# Designing a nanobody against a bacterial Death-on-curing protein

The target, from the Death-on-curing family: MTLAPVFLTLEQVLEAHREQLSLFGGSDGVRDQGLLDAALAMPRAGFGGQFAHEDIPAMAAAYLFHIVKNHPFFDGNKRVGADVALIFLALNGLKSLLTNEELVSLTLGVAEGRTSKKDATETLRRKTRRLRRGRKRP

The starting nanobody, numbered sequentially along its chain: QVQLVESGGGLVQAGGSLRLSCAASGFTISSRNLAWFRRAPGKEREFVAAIFSRRSLLFYTDSVKGRFTISRDHAKNTVSLQMNSLRPEDTAVYYCATLEIFGGYDYWGQGTRVTVSA

Predicted structure:
Amino acid sequence: MTLAPVFLTLEQVLEAHREQLSLFGGSDGVRDQGLLDAALAMPRAGFGGQFAHEDIPAMAAAYLFHIVKNHPFFDGNKRVGADVALIFLALNGLKSLLTNEELVSLTLGVAEGRTSKKDATETLRRKTRRLRRGRKRP
Amino acid sequence: QVQLVESGGGLVQAGGSLRLSCAASGFTISSRNLAWFRRAPGKEREFVAAIFSRRSLLFYTDSVKGRFTISRDHAKNTVSLQMNSLRPEDTAVYYCATLEIFGGYDYWGQGTRVTVSA
């Protein structure tokens, strides 16, 4: 049974951006609203009732990739892109197994053009698991 | 150690209300993302609502928007789900869980049953 993905709204992404600036500093504001709208449309893109991104990790990678590459904010694009991708996984019952260092490396690779959307997708597929009931303690 | 305990479930007629509570021990809820999930008989577990740390982000699945409200009480170290205008399709076991976006382990409660009669 396929449940419809829970996508983030523009307002929720803007709130995530404000939170990142509150934690890490930087200039507030949306540099290019059109590029932001375009980035947020990509994870849910599709035709004929079919999503273009075939699974939840692919959609998360689309959030990360397009927010980082479109650079819609004055500051915090890498951090917001990564944060939104991981939030999206969690809302859809998945959890990233990436360490902070791996997430930073992935995100920098995207920003610098070394990591394709396909590469980011494969990384998230490999480094994602379902949330499990009953795991209480390390 | 870390524990989440749900309460407030029960039998209610359609159109009624229930308030679920999730008491946390072993950690402070103000520093954690918390969510409610539910599992209806014969179905997969589904996301219901979440409140992310610092209270800047609230999320709801579409079928509960406008009817359910997630909130936190920092003094009591609890997360609550106010469920209004209940429908038979809301019948499920409701679980409180941490929703960490980085590694580590997830903590889940045992669940509380909500039954909504027609």

All structures and outcomes here are computed predictions, untested by experiment.

## CDR2 and CDR3 against the target's helices and strand

Would changing the binder's S to G at position 53 hurt how it sticks to the target? No, it is actually predicted to help. S53, in CDR2, only grazes target E19, and G53 makes no lasting contact, but nearby binder R55 gains a salt bridge with E19. Glycine's flexibility may let the loop position that arginine better. This variant becomes the working design.

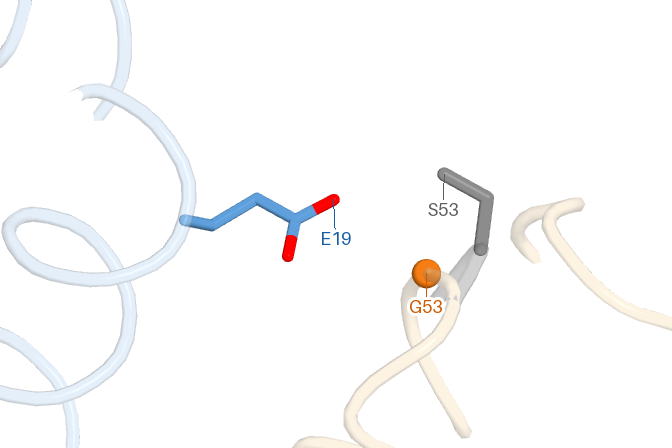
S to G at position 53 beside target E19, with the old side chain in gray, the new in orange and the target in blue. Only one of the repeated predictions is pictured each time, with dashes for its possible hydrogen bonds; some don't hold up in repeat predictions, and the text doesn't count them.

True or false: changing F to Y at position 52, R to Y at 55 and D to S at 106 loosens binding? True, predicted binding is far weaker than the working design's. Beforehand, binder F52 rests on the target's nonpolar I87 and L91, while R55 and D106 form salt bridges, the first with target E19 and the second with K95 and R129. Removing those charges could be costly, but the variant cannot be placed reliably, so the cause remains open.

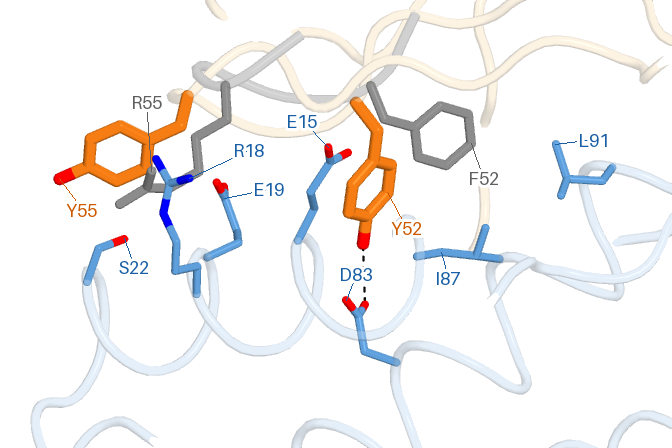
R to Y at position 55 and F to Y at 52, near target E19, I87 and L91.

Does binding go up, go down or stay flat after F to E at position 52, L to I at 57 and G to Y at 104? Down, steeply, in the prediction. No trustworthy bound arrangement emerges. In the working design, L57 lies against target Q12 and E15, and G104's backbone hydrogen-bonds to target K95. A charge replacing F52 on a nonpolar patch, or a ring replacing a compact glycine, could each be disruptive.

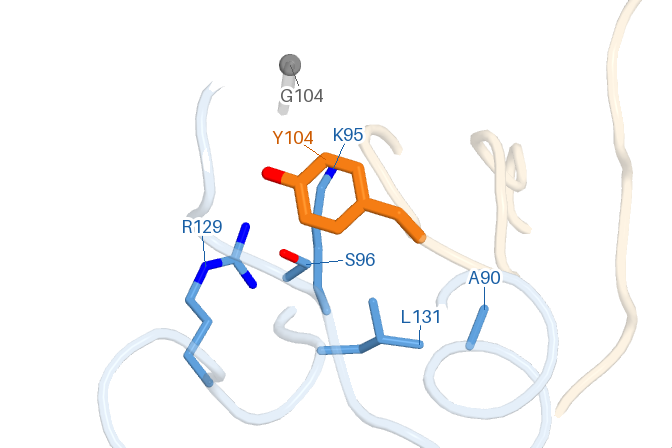
G to Y at position 104, laid onto the earlier design's pose near target K95, R129 and L131.

Would R to H at position 55, F to M at 102 and D to S at 106 hurt binding? Yes, they are predicted to hurt badly. Binder H55 still touches target E19 and binder S106 meets target L131, but both positions lose their salt bridges. Binder M102 keeps target L86 and N100 while trading L103 for T99. A new backbone hydrogen bond between binder G103 and target S96 apparently cannot compensate.

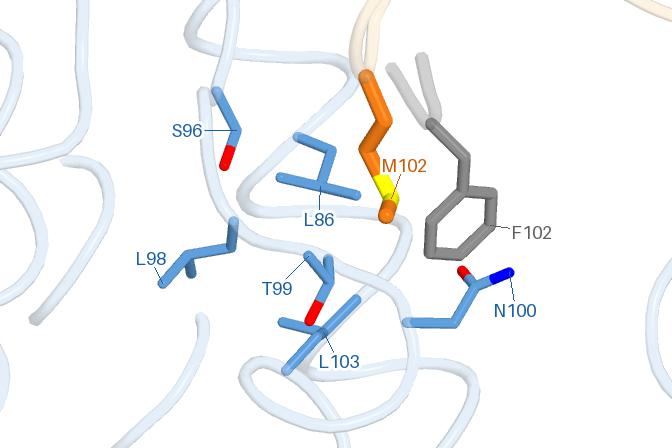
F to M at position 102, among target L86, T99, N100 and L103.

True or false: the variant with Y to Q at position 105 binds less tightly than the working design? False; it is predicted to bind more tightly. Both the old and new residues at this CDR3 position merely brush target K95, so the contacts do not explain the gain. Q105 joins G53 in the working design.

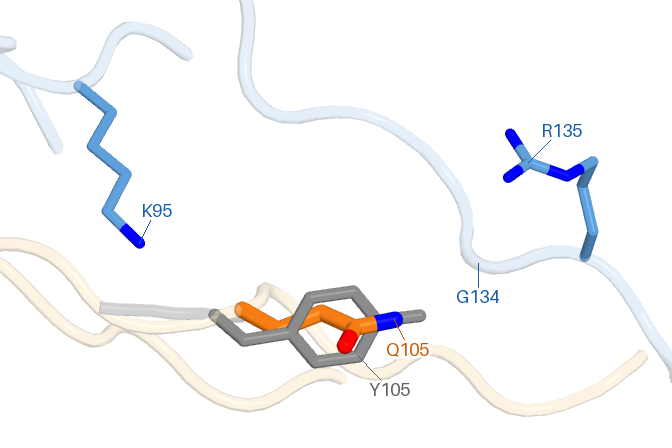
Y to Q at position 105, near target K95, G134 and R135.

## Around the target's E15, E19 and L86

Up, down or flat: where does binding go with R to N at position 55, L to I at 58 and G to K at 104? Down, by a large predicted margin. The working design's R55 now pairs with target E15, and N55 reduces that salt bridge to a hydrogen bond. Positions 58 and 104 keep their backbone bonds to target Q12 and K95, but binder E100 loses its own to K95. Either loss may contribute.

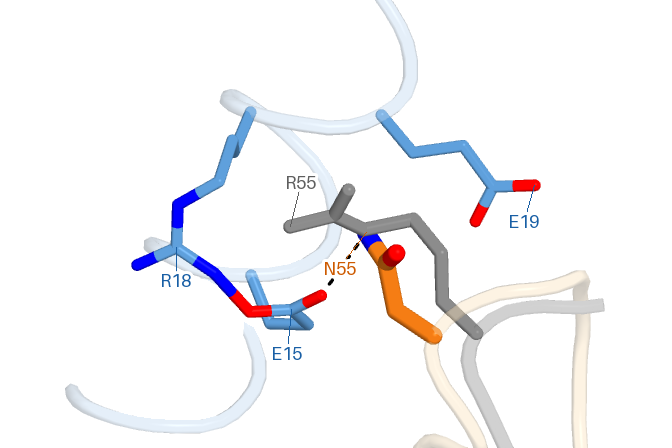
R to N at position 55, facing target E15, R18 and E19.

Would R to L at position 55, on its own, weaken the binder's hold? Yes, it is expected to. Leucine lies against target R18 and E19 and makes a backbone hydrogen bond to E19, but cannot form the salt bridge with E15. Binder L99 also leaves target A90. Arginine's attraction to the glutamates seems to outweigh its closeness to the target's positive R18.

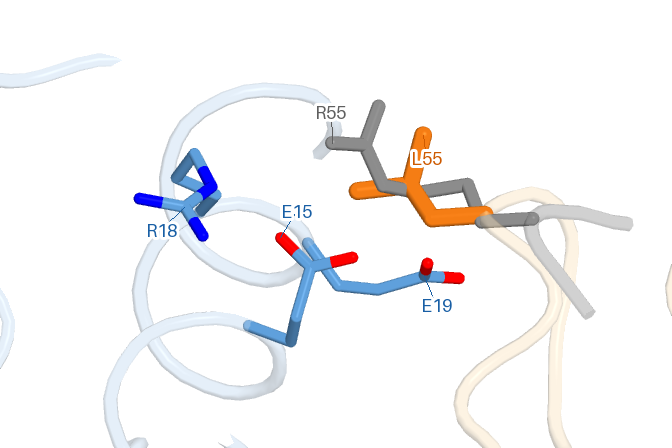
R to L at position 55, beside target E15, R18 and E19.

True or false: R to P at position 54, L to I at 57 and I to L at 101 together loosen binding? False; modelled binding is tighter. Binder R54 has no steady partner, whereas P54 rests on target E19. Binder I57 adds target A16 to Q12 and E15, and binder L101 adds target I87 to L86. The new shapes seem to fit these helices more closely, though no single change can take the credit. All three enter the working design.

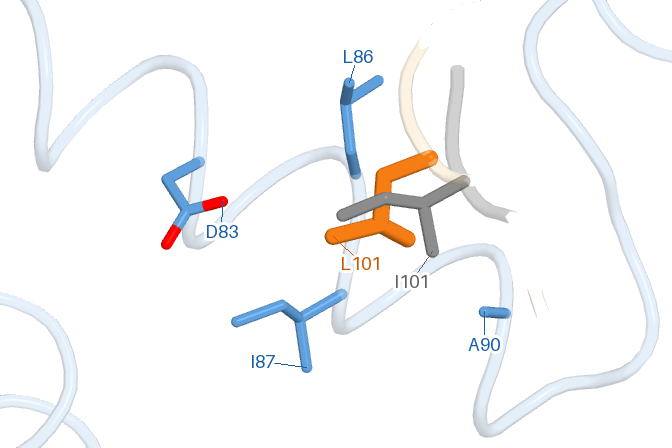
I to L at position 101, near target D83, L86, I87 and A90.

Is binding up, down or flat after R to P at position 55? Down, and the predicted fall is large. Binder R55 pairs with target E15 and lies along R18 and E19, while proline holds none of them. Binder P54 also loses target E19, and binder L99 loses target L131. Besides removing the charge, a second consecutive proline may distort the loop.

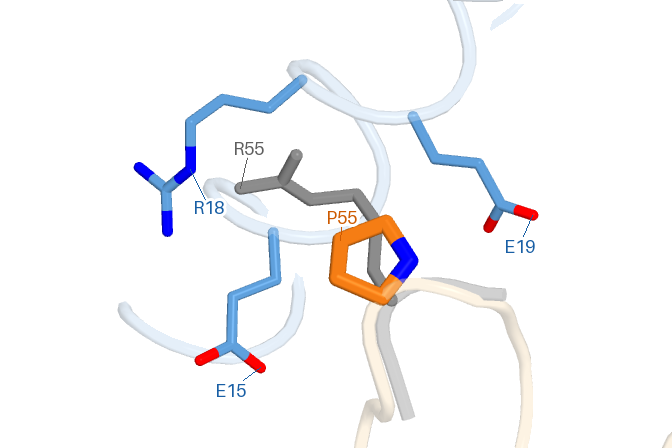
R to P at position 55, with target E15, R18 and E19.

Would F to Q at position 102 hurt binding? No, the prediction shows no real effect. Glutamine keeps the ring's contacts with target L86 and L103 and adds a hydrogen bond to the backbone of target L98. That bond may offset the smaller nonpolar surface. The working design keeps F102.

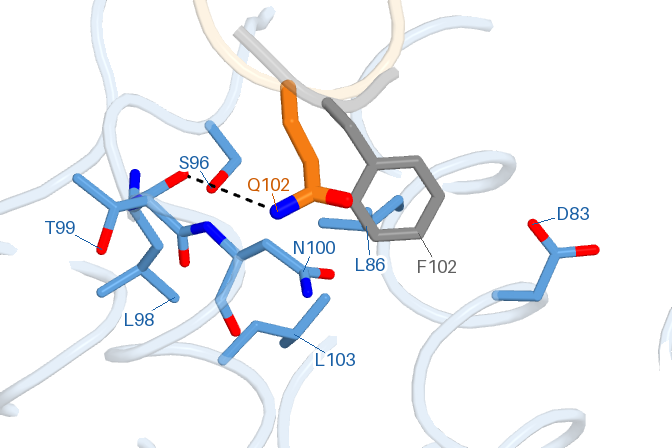
F to Q at position 102, among target L86, L98 and L103.

True or false: P to Y at position 54, L to T at 58 and L to Q at 101 weaken binding? True, it is predicted to be weaker. Binder Y54 reaches target L23 as well as E19, and T58 retains the backbone bond to target Q12. Binder Q101 hydrogen-bonds to target D83 and keeps L86 but loses I87. New polar contacts may not repay lost nonpolar packing, although this trial cannot separate the changes.

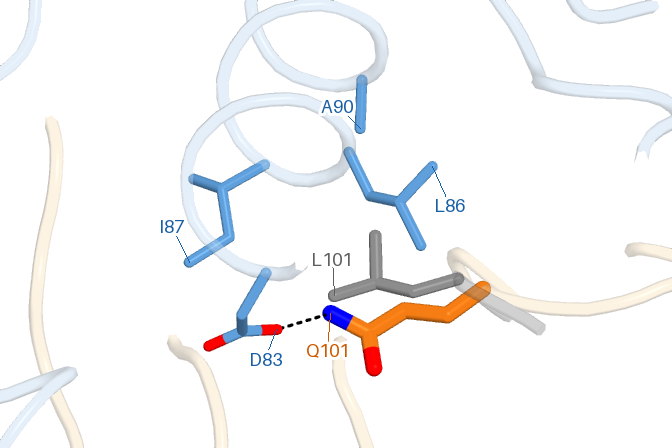
L to Q at position 101, near target D83, L86 and I87.

Does binding rise, fall or stay flat with S to G at position 56? It stays about flat in the prediction. Neither residue keeps in contact with the target, so removing the hydroxyl probably costs little. S56 stays.

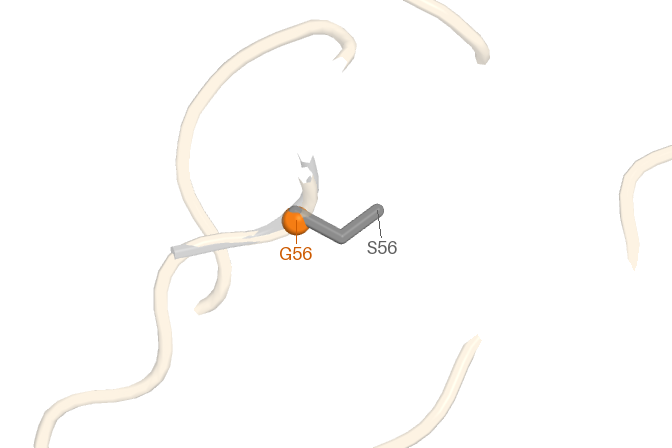
S to G at position 56, with no target residue close enough to draw.

## The target's Q12 helix and K95 strand

Would A to V at position 50, I to F at 57 and D to E at 106 hurt binding? Yes, a large loss is predicted. Binder position 50 still only skims target L91, and E106 preserves the salt bridge with target K95. However, binder F57 loses target Q12, while binder P54 loses target E19 and R55 loses its bridge to E15. The bulky ring may displace CDR2, though the other changes could contribute.

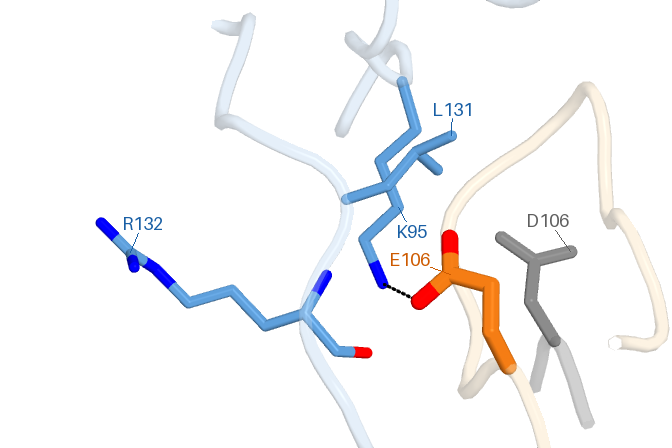
D to E at position 106, near target K95, L131 and R132.

True or false: I to E at position 57 gives a looser binder than the working design? True, far looser by prediction. Isoleucine sits against target Q12, E15 and A16, whereas the variant has no dependable placement. Repulsion from target E15 and lost nonpolar packing are plausible reasons.

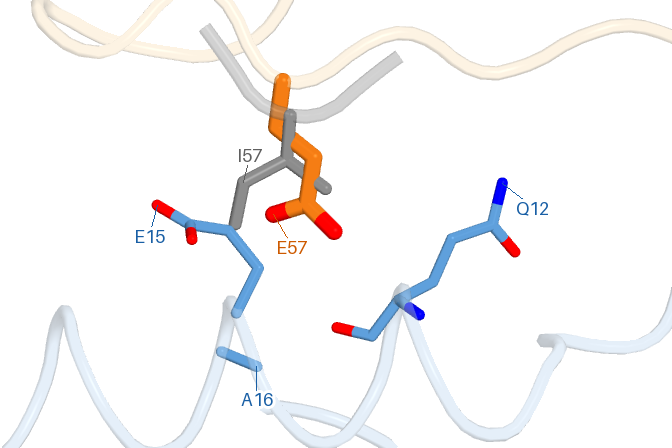
I to E at position 57, with target Q12, E15 and A16.

Up, down or flat: what follows R to D at position 55? Predicted binding goes down. The salt bridge with target E15 and the packing along R18 and E19 disappear, leaving a negative side chain near the negative E19. Reversing the charge appears to exchange attraction for repulsion.

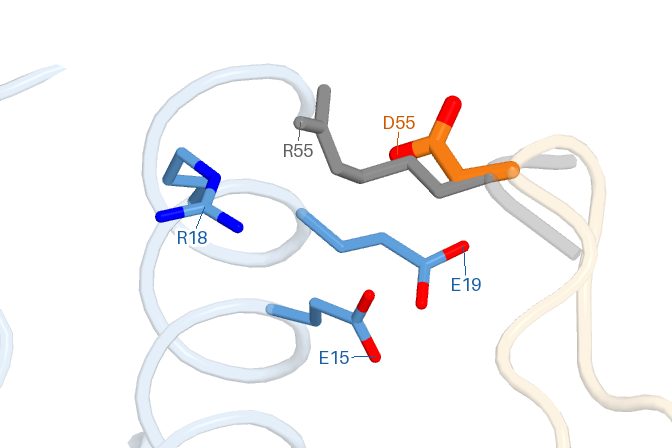
R to D at position 55, facing target E15, R18 and E19.

Would I to M at position 57, F to L at 59 and F to I at 102 harm binding? Yes, severely, according to the prediction. Binder M57 loses target Q12, and binder I102 trades target L103 for N100. Binder F59 spans target L8, Q12, I87 and L91, but L59 reaches only Q12 and L91. All three replacements are nonpolar, which suggests that size and shape matter too.

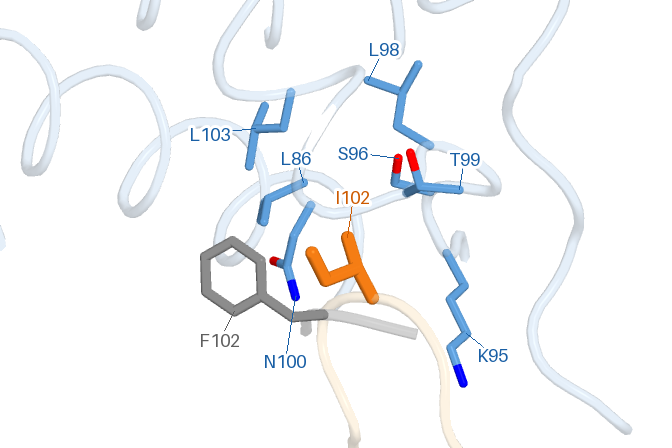
F to I at position 102, among target L86, N100 and L103.

True or false: E to N at binder position 100 weakens binding? False; computed binding is roughly equal. Both residues hydrogen-bond to target K95 through their backbone, which probably makes the side chain less important. Binder I57 loses target A16 without evident cost. The working design retains E100.

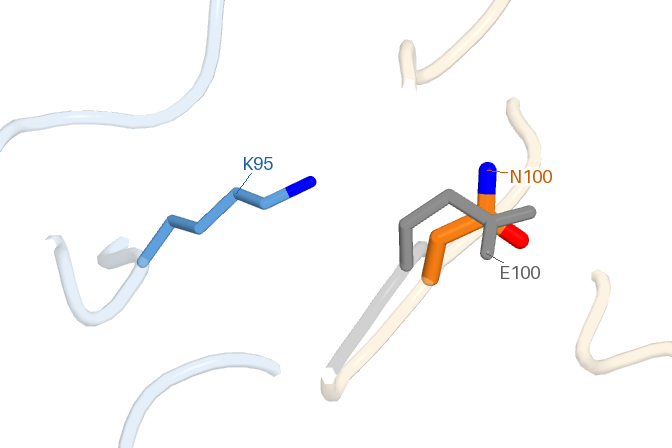
E to N at binder position 100, beside target K95.

Is binding up, down or flat after I to Q at position 57? Down, the prediction says. Glutamine hydrogen-bonds to the backbone of target Q12 and still touches E15, but loses A16. Binder P54 slips off target E19, although binder R55 gains a salt bridge there. Isoleucine's compact, nonpolar shape seems to suit this spot better than a hydrogen bond does.

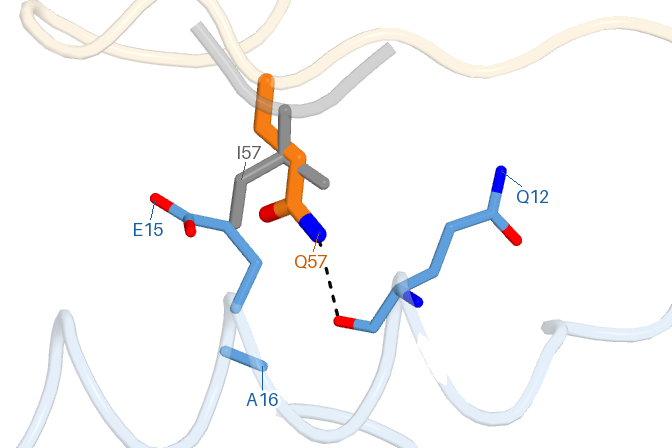
I to Q at position 57, against target Q12, E15 and A16.

## The whole interface

The best design carries S to G at position 53, R to P at 54, L to I at 57, I to L at 101 and Y to Q at 105. It is predicted to bind far better than the starting nanobody, with a confidently modelled interface.

Its sequence: QVQLVESGGGLVQAGGSLRLSCAASGFTISSRNLAWFRRAPGKEREFVAAIFGPRSILFYTDSVKGRFTISRDHAKNTVSLQMNSLRPEDTAVYYCATLELFGGQDYWGQGTRVTVSA

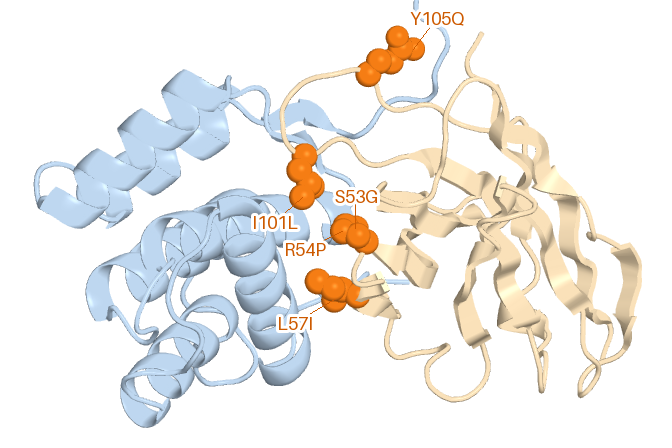
The final complex, with the target pale blue, the binder pale orange and side chains that differ from the start as orange spheres.

What does this target want from a binder? The predictions favor well-fitted nonpolar side chains: binder I57 against target Q12, E15 and A16, and binder F52, F59 and L101 over the target's L86, I87 and L91 patch. Those last three are varied only alongside other changes, so their individual weight is uncertain. The predictions also favor arginine at 55 near the target's glutamates, glycine at 53 and glutamine over tyrosine at 105, while 102 accepts phenylalanine or glutamine.

In the model, target K95 is held by the backbones of binder E100, G103 and G104 and by the acidic D106. The binder's framework, never varied here, adds F47 against target V6 and L91, and F37, E44, R45, Y95 and W108 along target R130 to R133.

The predictions argue against replacing R55, especially with proline, and against glutamine or, above all, glutamate at 57. More tentatively, they discourage removing the rings at 52 and 59 or the negative charge at 106.